Q: The target is a DUF3168 domain-containing protein from Mycoplasmatota: MGTKERLTYVYGLLNQVLPGHVHYALYVTDNAEPPFIVYQELSKNPKIYADDSYLVKQVTIQITLVTKTKDTTIESSLEEVLQNAGIDFRMISEYSVIDTGIYRVYEIKMEEIKNEQ

The starting binder is a nanobody, numbered sequentially along its chain: DVQLVESGGGSVQAGGSLRLSCAASGKPLYDYSVGWFRQAPGKEREGVAAGNFDAGSTYYADSVKGRFTVSLDNAENTVYLQMNSLKPEDTALYYCAAGFSIVLKGRIVPIYSYWGQGTQVTVSS

Predicted complex (target, then binder):
């Protein structure tokens, strides 16, 4: 699964949680008001090497839920969508920003199998 | 994954100085936005200083502006918080945090993903 296909797939999952309020992190619209979700691919790291040209890379994607106040319903919906998709995820940070809201940050791990690229 | 370890906390009398360190392993801190936060007992965690070192920008809360300075030692992969003219109200557990930035409404906004465990600063009268 290539980068475009992976990011499209992840978008589709997140869009189930907050339809129309999911953004790739480089471009969040001027009208974005909480709640919204942003996501960004951070890295591809080698995970498994094969002598015969197979390389498995672990791809890390950051998903950030931004809400005006603590909203466990949206949080549970997001986590359930990831769980049902079989995606390994971890909530790695949650903090509030005065006059903005609460940032709840997840990392997900996905694998990319590279066979002749 | 970035692992962050704070050090340099301790006890000091009002008017004194401390320098906190945030040493990172895993990835270069130059590639991240790095911030310092503090939390006093019974209070919410608040941001006090931040640096986006590749853009050359810094931020300071009004309560610490002119007294605190954030800097990066790229060779040691360590961010410092120099705290001068300390006051009893600066007493808190101090954390460093690092994250990647997004563009929100035309502004660069850090998303703090990785946090240290904190170092205690106590300022007595």
């Amino acid at each position: 699964m290539g980068t475009k296909e992976r990011l499209t797939y992840v978008y589709g999952l997140l869009n189930q949680v907050l339809p129309g309020h999911v953004h790739y992190a480089l471009y969040v619209t001027d009208n974005a008001e909480p709640p919204f979700i942003v996501y960004q691919e951070l890295s591809k790291n080698p995970k498994i090497y094969a002598d015969d040209s197979y390389l498995v890379k672990q791809v890390t994607i950051q998903i950030t839920l931004v809400t005006k106040t603590k909203d466990t319903t949206i949080e549970s919906s997001l986590e359930e969508v990831l769980q049902n998709a079989g995606i390994d995820f971890r909530m790695i940070s949650e903090y509030s920003v005065i006059d903005t809201g609460i940032y709840r940050v997840y990392e997900i791990k996905m694998e990319e199998i590279k066979n002749e690229q | 994954d970035v692992q962050l370890v704070e050090s340099g906390g301790g006890s000091v009398q009002a008017g004194g100085s401390l320098r906190l360190s945030c040493a990172a392993s895993g990835k270069p801190l130059y590639d991240y936005s790095v911030g310092w936060f503090r939390q006093a007992p019974g209070k919410e965690r608040e941001g006090v200083a931040a640096g986006n070192f590749d853009a050359g920008s810094t931020y300071y809360a009004d309560s610490v502006k002119g007294r605190f300075t954030v800097s990066l030692d790229n060779a040691e992969n360590t961010v410092y918080l120099q705290m001068n003219s300390l006051k009893p109200e600066d007493t808190a557990l101090y954390y460093c945090a690092a994250g990647f930035s997004i563009v929100l409404k035309g502004r660069i906004v850090p998303i703090y993903s990785y946090w240290g465990q904190g170092t205690q600063v106590t300022v007595s009268s």

A: All structures and binding effects here come from computation rather than measurement.

Q: What does p.Gly106Ala/p.Tyr114Ile do? In the binder's CDR3, Gly106 grazes target Asp30, and Tyr114 packs against and hydrogen-bonds to target Glu107.

A: It is predicted to weaken binding, and no reliable pose emerges. Isoleucine cannot supply tyrosine's hydroxyl, but either mutation could be responsible.

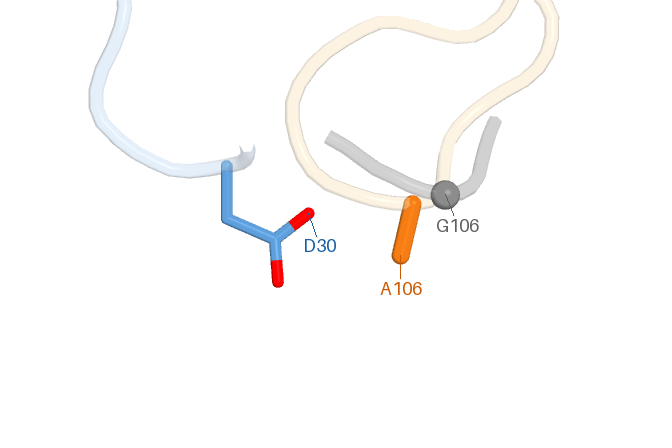
The p.Gly106Ala site beside target Asp30, with the old side chain gray, the new one orange and target residues blue. Throughout, dashed lines are the polar contacts of just the one model drawn; only those that persist from model to model count as bonds in the text.

Q: And p.Ser113Trp, where the CDR3 serine hydrogen-bonds to target Gln62?

A: This variant is inferior by the score, with an uncertain pose. The large indole may not fit where a small hydroxyl does.

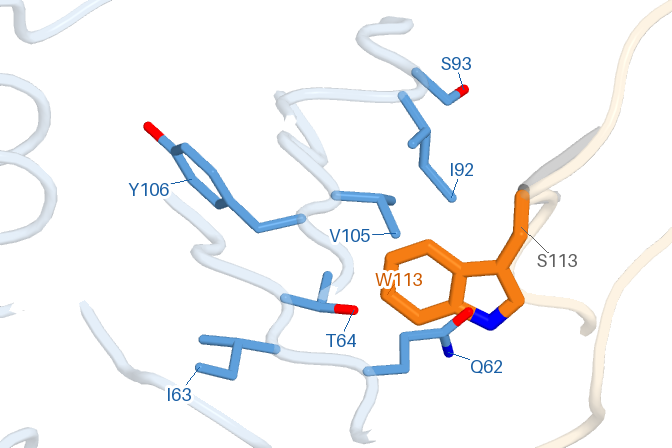
The p.Ser113Trp variant laid onto the baseline pose, near target Gln62, Thr64 and Val105.

Q: What about p.Leu104Met/p.Ser113Asn? CDR3 Leu104 rests on target Val28 and Phe36, and Ser113 bonds to target Gln62.

A: Predicted binding is weaker, and the binder cannot be placed with confidence. Both replacements of Ser113 are larger than serine, so space may be tight, though methionine could also contribute.

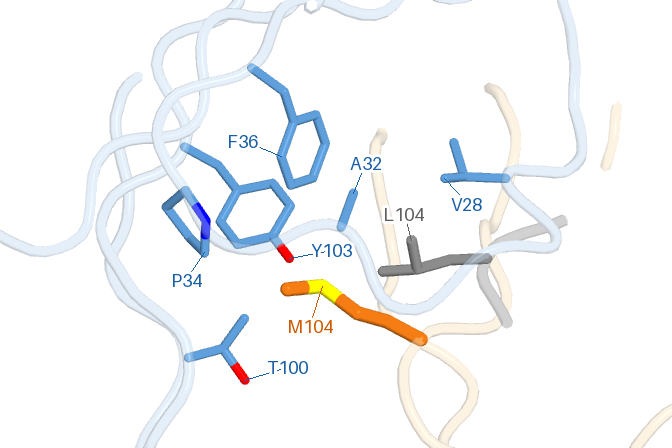
The p.Leu104Met site with target Val28, Pro34 and Phe36.

Q: How does p.Phe100Gln/p.Ser101Met/p.Val103Ala fare? In CDR3, Phe100 packs against target Leu42, Ser101 brushes target Gln40, and Val103 shares a backbone hydrogen bond with target Ala25.

A: It is expected to enhance affinity and becomes the baseline. The pose shifts: Gln100 hydrogen-bonds to target Thr64, Met101 skims target residues 25 to 27, and Ala103 pairs backbones with target Tyr27 and Thr29 while touching Val28. Binder Asp31, Tyr32 and Ala50 gain contacts with target Gln40, Leu42 and Leu26, respectively, while binder Ile102, Lys105 and Tyr112 each lose one. The new strand pairing may help, but no single mutation can be credited.

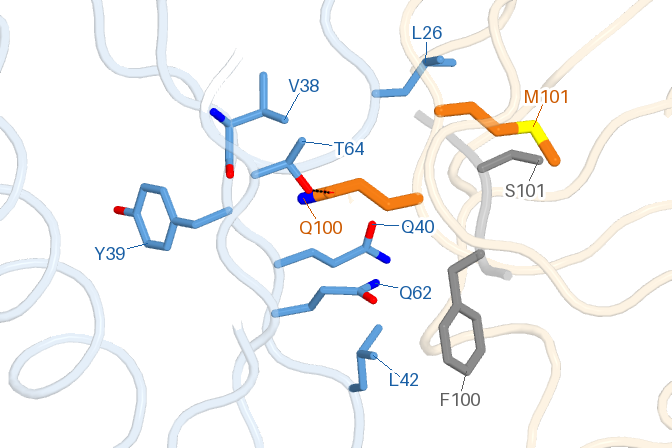
The p.Phe100Gln/p.Ser101Met sites among target Leu26, Gln40, Leu42 and Thr64.

Q: What follows from p.Ser57Pro/p.Gln100Arg? CDR2 Ser57 touches target Leu26, and Gln100 bonds to target Thr64.

A: The variant is far inferior by the score and lacks a dependable pose. Proline could distort CDR2, or arginine could be too long for glutamine's site.

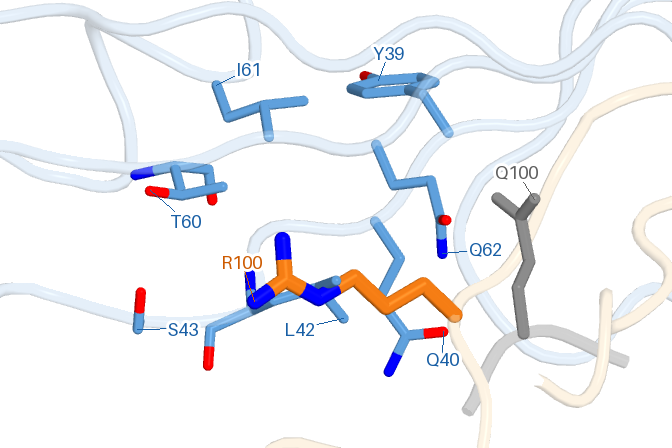
The p.Gln100Arg site laid onto the baseline pose, near target Gln40, Leu42 and Gln62.

Q: Consider p.Ala50Met/p.Ile102Val/p.Leu104Val. CDR2 Ala50 meets target Leu26, Ile102 sits on target Phe36, Val38 and Tyr103, and Leu104 now touches target Thr100.

A: Predicted binding is much weaker, with no settled pose. The shorter valines may leave gaps in the hydrophobic packing, or methionine may crowd target Leu26.

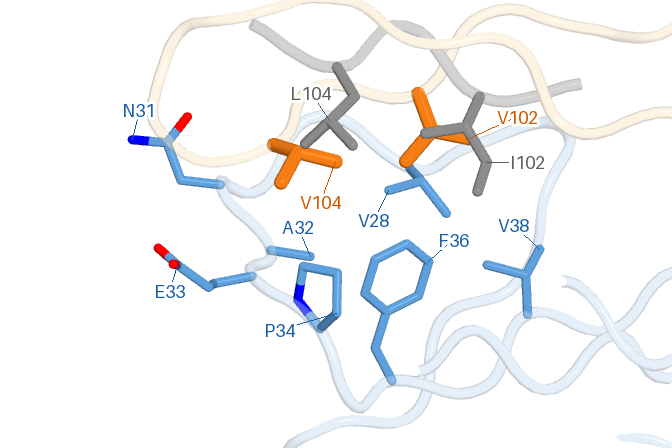
The p.Ile102Val/p.Leu104Val sites near target Val28, Phe36 and Val38.

Q: What of p.Lys105Phe? This CDR3 lysine pairs backbones with target Thr29 and forms a salt bridge with target Glu33.

A: It is expected to reduce affinity sharply, and the pose is unresolved. Phenylalanine has no charge to offer the glutamate, which suggests the salt bridge matters.

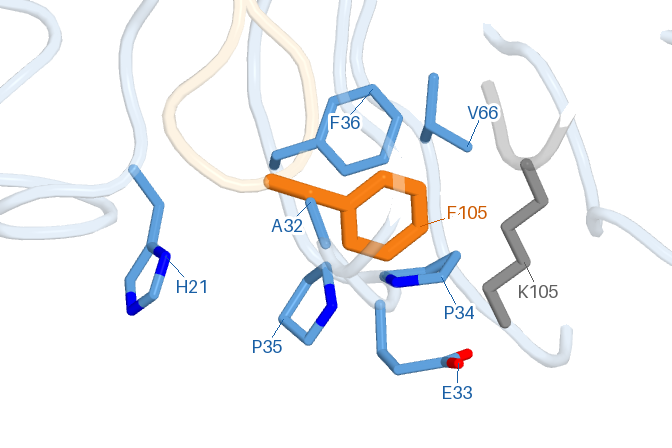
The p.Lys105Phe variant laid onto the baseline pose, near target Glu33, Pro34 and Phe36.

Q: And p.Pro110Ile, at a CDR3 proline that only grazes target Tyr95?

A: It is predicted to weaken binding greatly, leaving no trustworthy pose. So faint a contact does not explain this; proline's ring may hold the loop in shape.

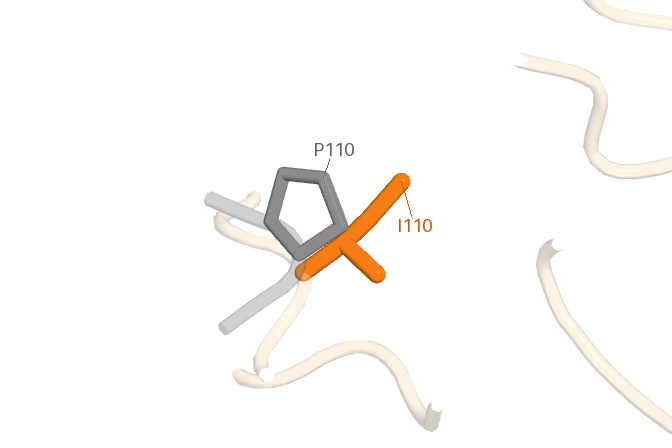
The p.Pro110Ile site, with no target residue close enough to be drawn.

Q: How about p.Ser33Asp/p.Ala103Val? CDR1 Ser33 lightly touches target Ala25, Leu26 and Gln40, while Ala103 bonds to the backbone of target Tyr27 and Thr29 and touches Val28.

A: This variant is superior by the score and is carried forward. Asp33 packs against target Leu26 and hydrogen-bonds to its backbone and to target Gln40, although binder Ser57 loses its packing on Leu26. The restored Val103 keeps alanine's contacts. The added bonds are a plausible reason, but valine's preference for strands could also help.

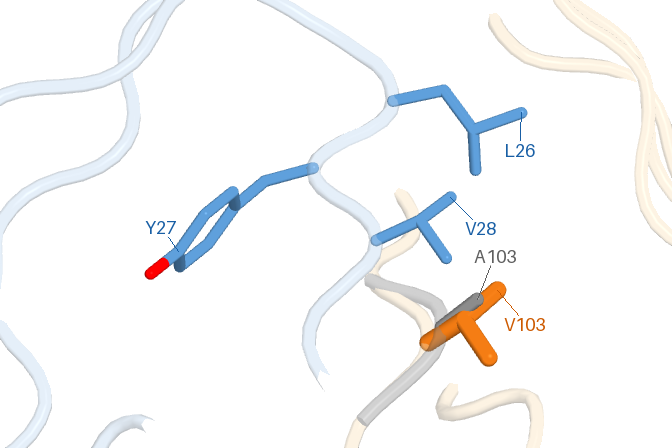
The p.Ala103Val site beside target Leu26, Tyr27 and Val28.

Q: What happens with p.Asp31Tyr/p.Asp33Val/p.Ile102Ser? The backbone of CDR1 Asp31 bonds to target Gln40, Asp33 links target Leu26 and Gln40, and Ile102 covers target Phe36, Val38 and Tyr103.

A: Predicted binding is far weaker, without a credible pose. Valine lacks aspartate's hydrogen-bonding side chain and serine offers little to a hydrophobic patch, but the three effects cannot be separated.

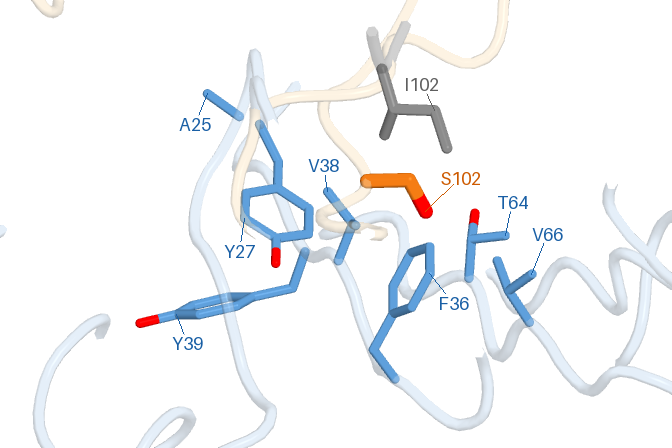
The p.Ile102Ser site laid onto the baseline pose, near target Tyr27, Phe36 and Val38.

Q: Take p.Ser57Gly/p.Gly99Tyr/p.Tyr112Phe. Ser57 brushes target Leu26; in CDR3, Gly99 brushes target Gln40, and Tyr112 lies against target Gln62, Ile92, Ser93 and Val105.

A: It is expected to reduce affinity. Gly57 still brushes target Leu26, Tyr99 packs against target Leu42 and Gln62, and Phe112 keeps only Gln62 and Ile92. Binder Tyr32 and Ile102 gain contacts, but Asp33 loses its bond to target Gln40 and Gln100 leaves target Val38. The bulky Tyr99 may displace its neighbours, though it is not tested alone.

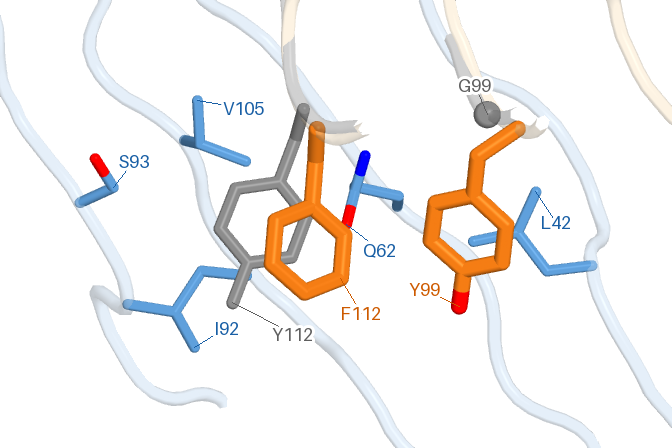
The p.Gly99Tyr/p.Tyr112Phe sites with target Leu42, Gln62, Ile92 and Val105.

Q: What does p.Tyr59Val do, given that this CDR2 tyrosine leans on target Val28?

A: It is far inferior by the score. Val59 hardly reaches target Val28, and binder Arg107 loses its hydrogen bond to the backbone of target Ile98. The ring probably provides needed reach and may also support CDR3.

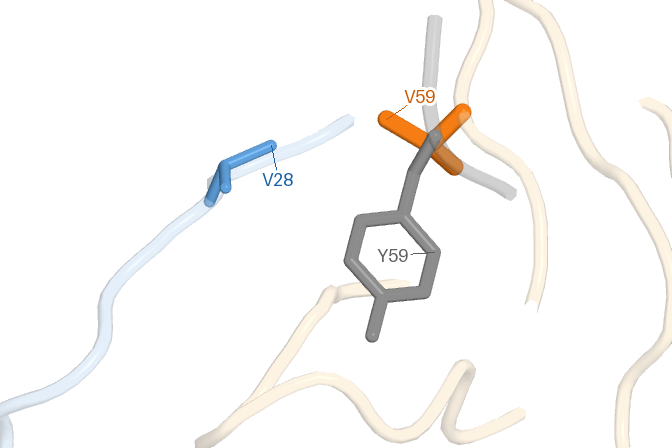
The p.Tyr59Val site opposite target Val28.

Q: And p.Asp33Ile, where the aspartate bonds to target Gln40 and the backbone of target Leu26?

A: It is predicted to weaken binding severely, and no pose is convincing. Isoleucine is similar in size but cannot accept those bonds, so polarity appears to matter, consistent with the Val33 variant.

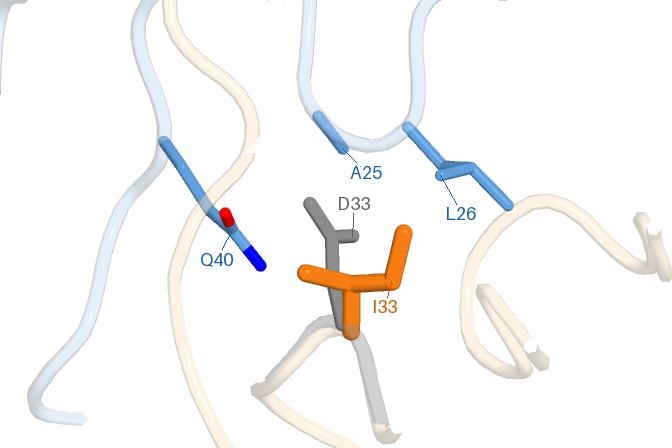
The p.Asp33Ile variant laid onto the baseline pose, near target Ala25, Leu26 and Gln40.

Q: What about p.Pro28His, at a CDR1 proline with no steady target contact?

A: Predicted binding is essentially unchanged, so the baseline stays. His28 packs against and hydrogen-bonds to target Asn45, but binder Arg107 and Val109 lose contact with target Ile98 and Val97, respectively. The gain and losses may cancel.

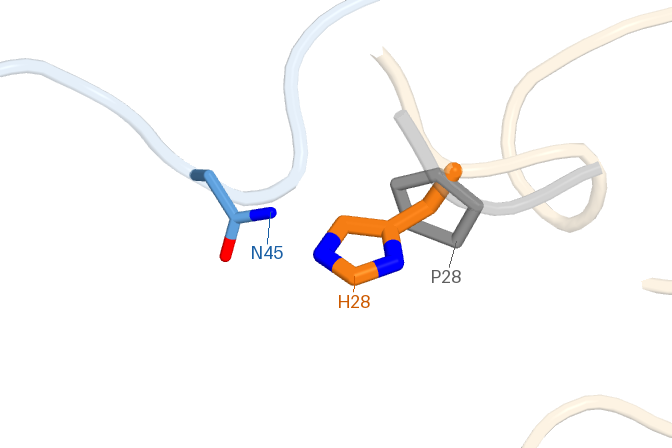
The p.Pro28His site beside target Asn45.

Q: How does p.Gly99Asn fare, where the glycine just brushes target Gln40?

A: It is expected to enhance affinity and becomes the baseline. Asn99 hydrogen-bonds to target Gln62, and binder Ile111 gains packing on target Val105 while losing a backbone bond to target Tyr95. Binder Gln100 and Tyr112 lose packing on target Val38 and Gln62, respectively. A compact amide may suit this polar spot better than tyrosine's ring.

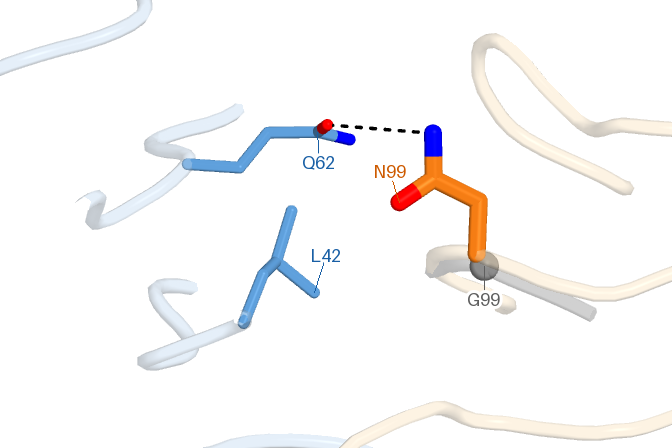
The p.Gly99Asn site with target Leu42 and Gln62.

Q: And p.Tyr112Leu, where the tyrosine now rests on target Ile92 and Ser93?

A: Predicted binding is stronger, and the mutation is kept. Leu112 retains both contacts and adds target Val105, though binder Pro110 loses a backbone bond to target Tyr95. A branched aliphatic side chain may fit this patch more closely than an aromatic ring.

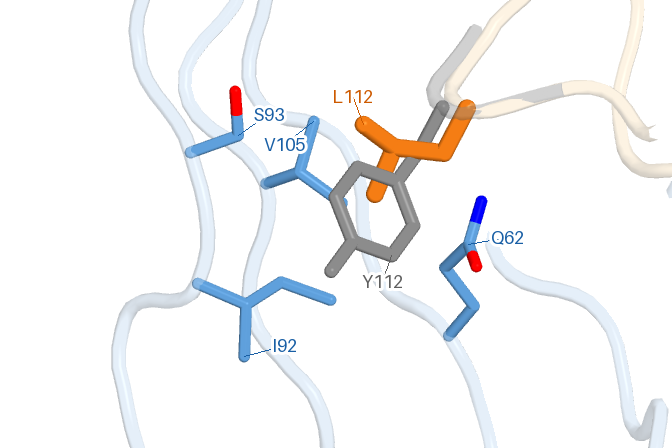
The p.Tyr112Leu site with target Gln62, Ile92, Ser93 and Val105.

Q: Which design is best overall?

A: The one carrying p.Ser33Asp/p.Gly99Asn/p.Phe100Gln/p.Ser101Met/p.Tyr112Leu. It is far superior to the start by the score, with a confidently predicted interface: DVQLVESGGGSVQAGGSLRLSCAASGKPLYDYDVGWFRQAPGKEREGVAAGNFDAGSTYYADSVKGRFTVSLDNAENTVYLQMNSLKPEDTALYYCAANQMIVLKGRIVPILSYWGQGTQVTVSS

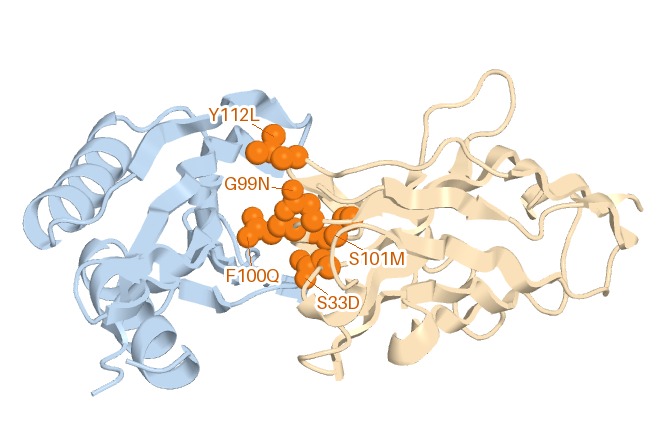
The whole final complex, with the target pale blue, the binder pale orange and side chains that differ from the start as orange spheres.

Q: What does this target want from a binder?

A: The predictions favor a CDR3 whose residues 103 and 105 pair backbones with target Tyr27 and Thr29, with a positive charge at binder 105 facing target Glu33. They favor hydrophobic packing from binder Ile102 on target Phe36, Val38 and Tyr103, binder Leu112 on target Ile92 and Val105, and binder Tyr59 on target Val28.

Polar side chains are preferred nearby: binder Asp33 for target Gln40 and the Leu26 backbone, binder Gln100 for target Thr64, and binder Asn99, although its bond to target Gln62 is not evident in the final model.

On the binder, the predictions argue against hydrophobic residues at 33 or 105, a short side chain at 59, and replacing Pro110. Shrinking Ile102 and adding bulk at 99 also look unfavorable, though that evidence comes only from combined mutations.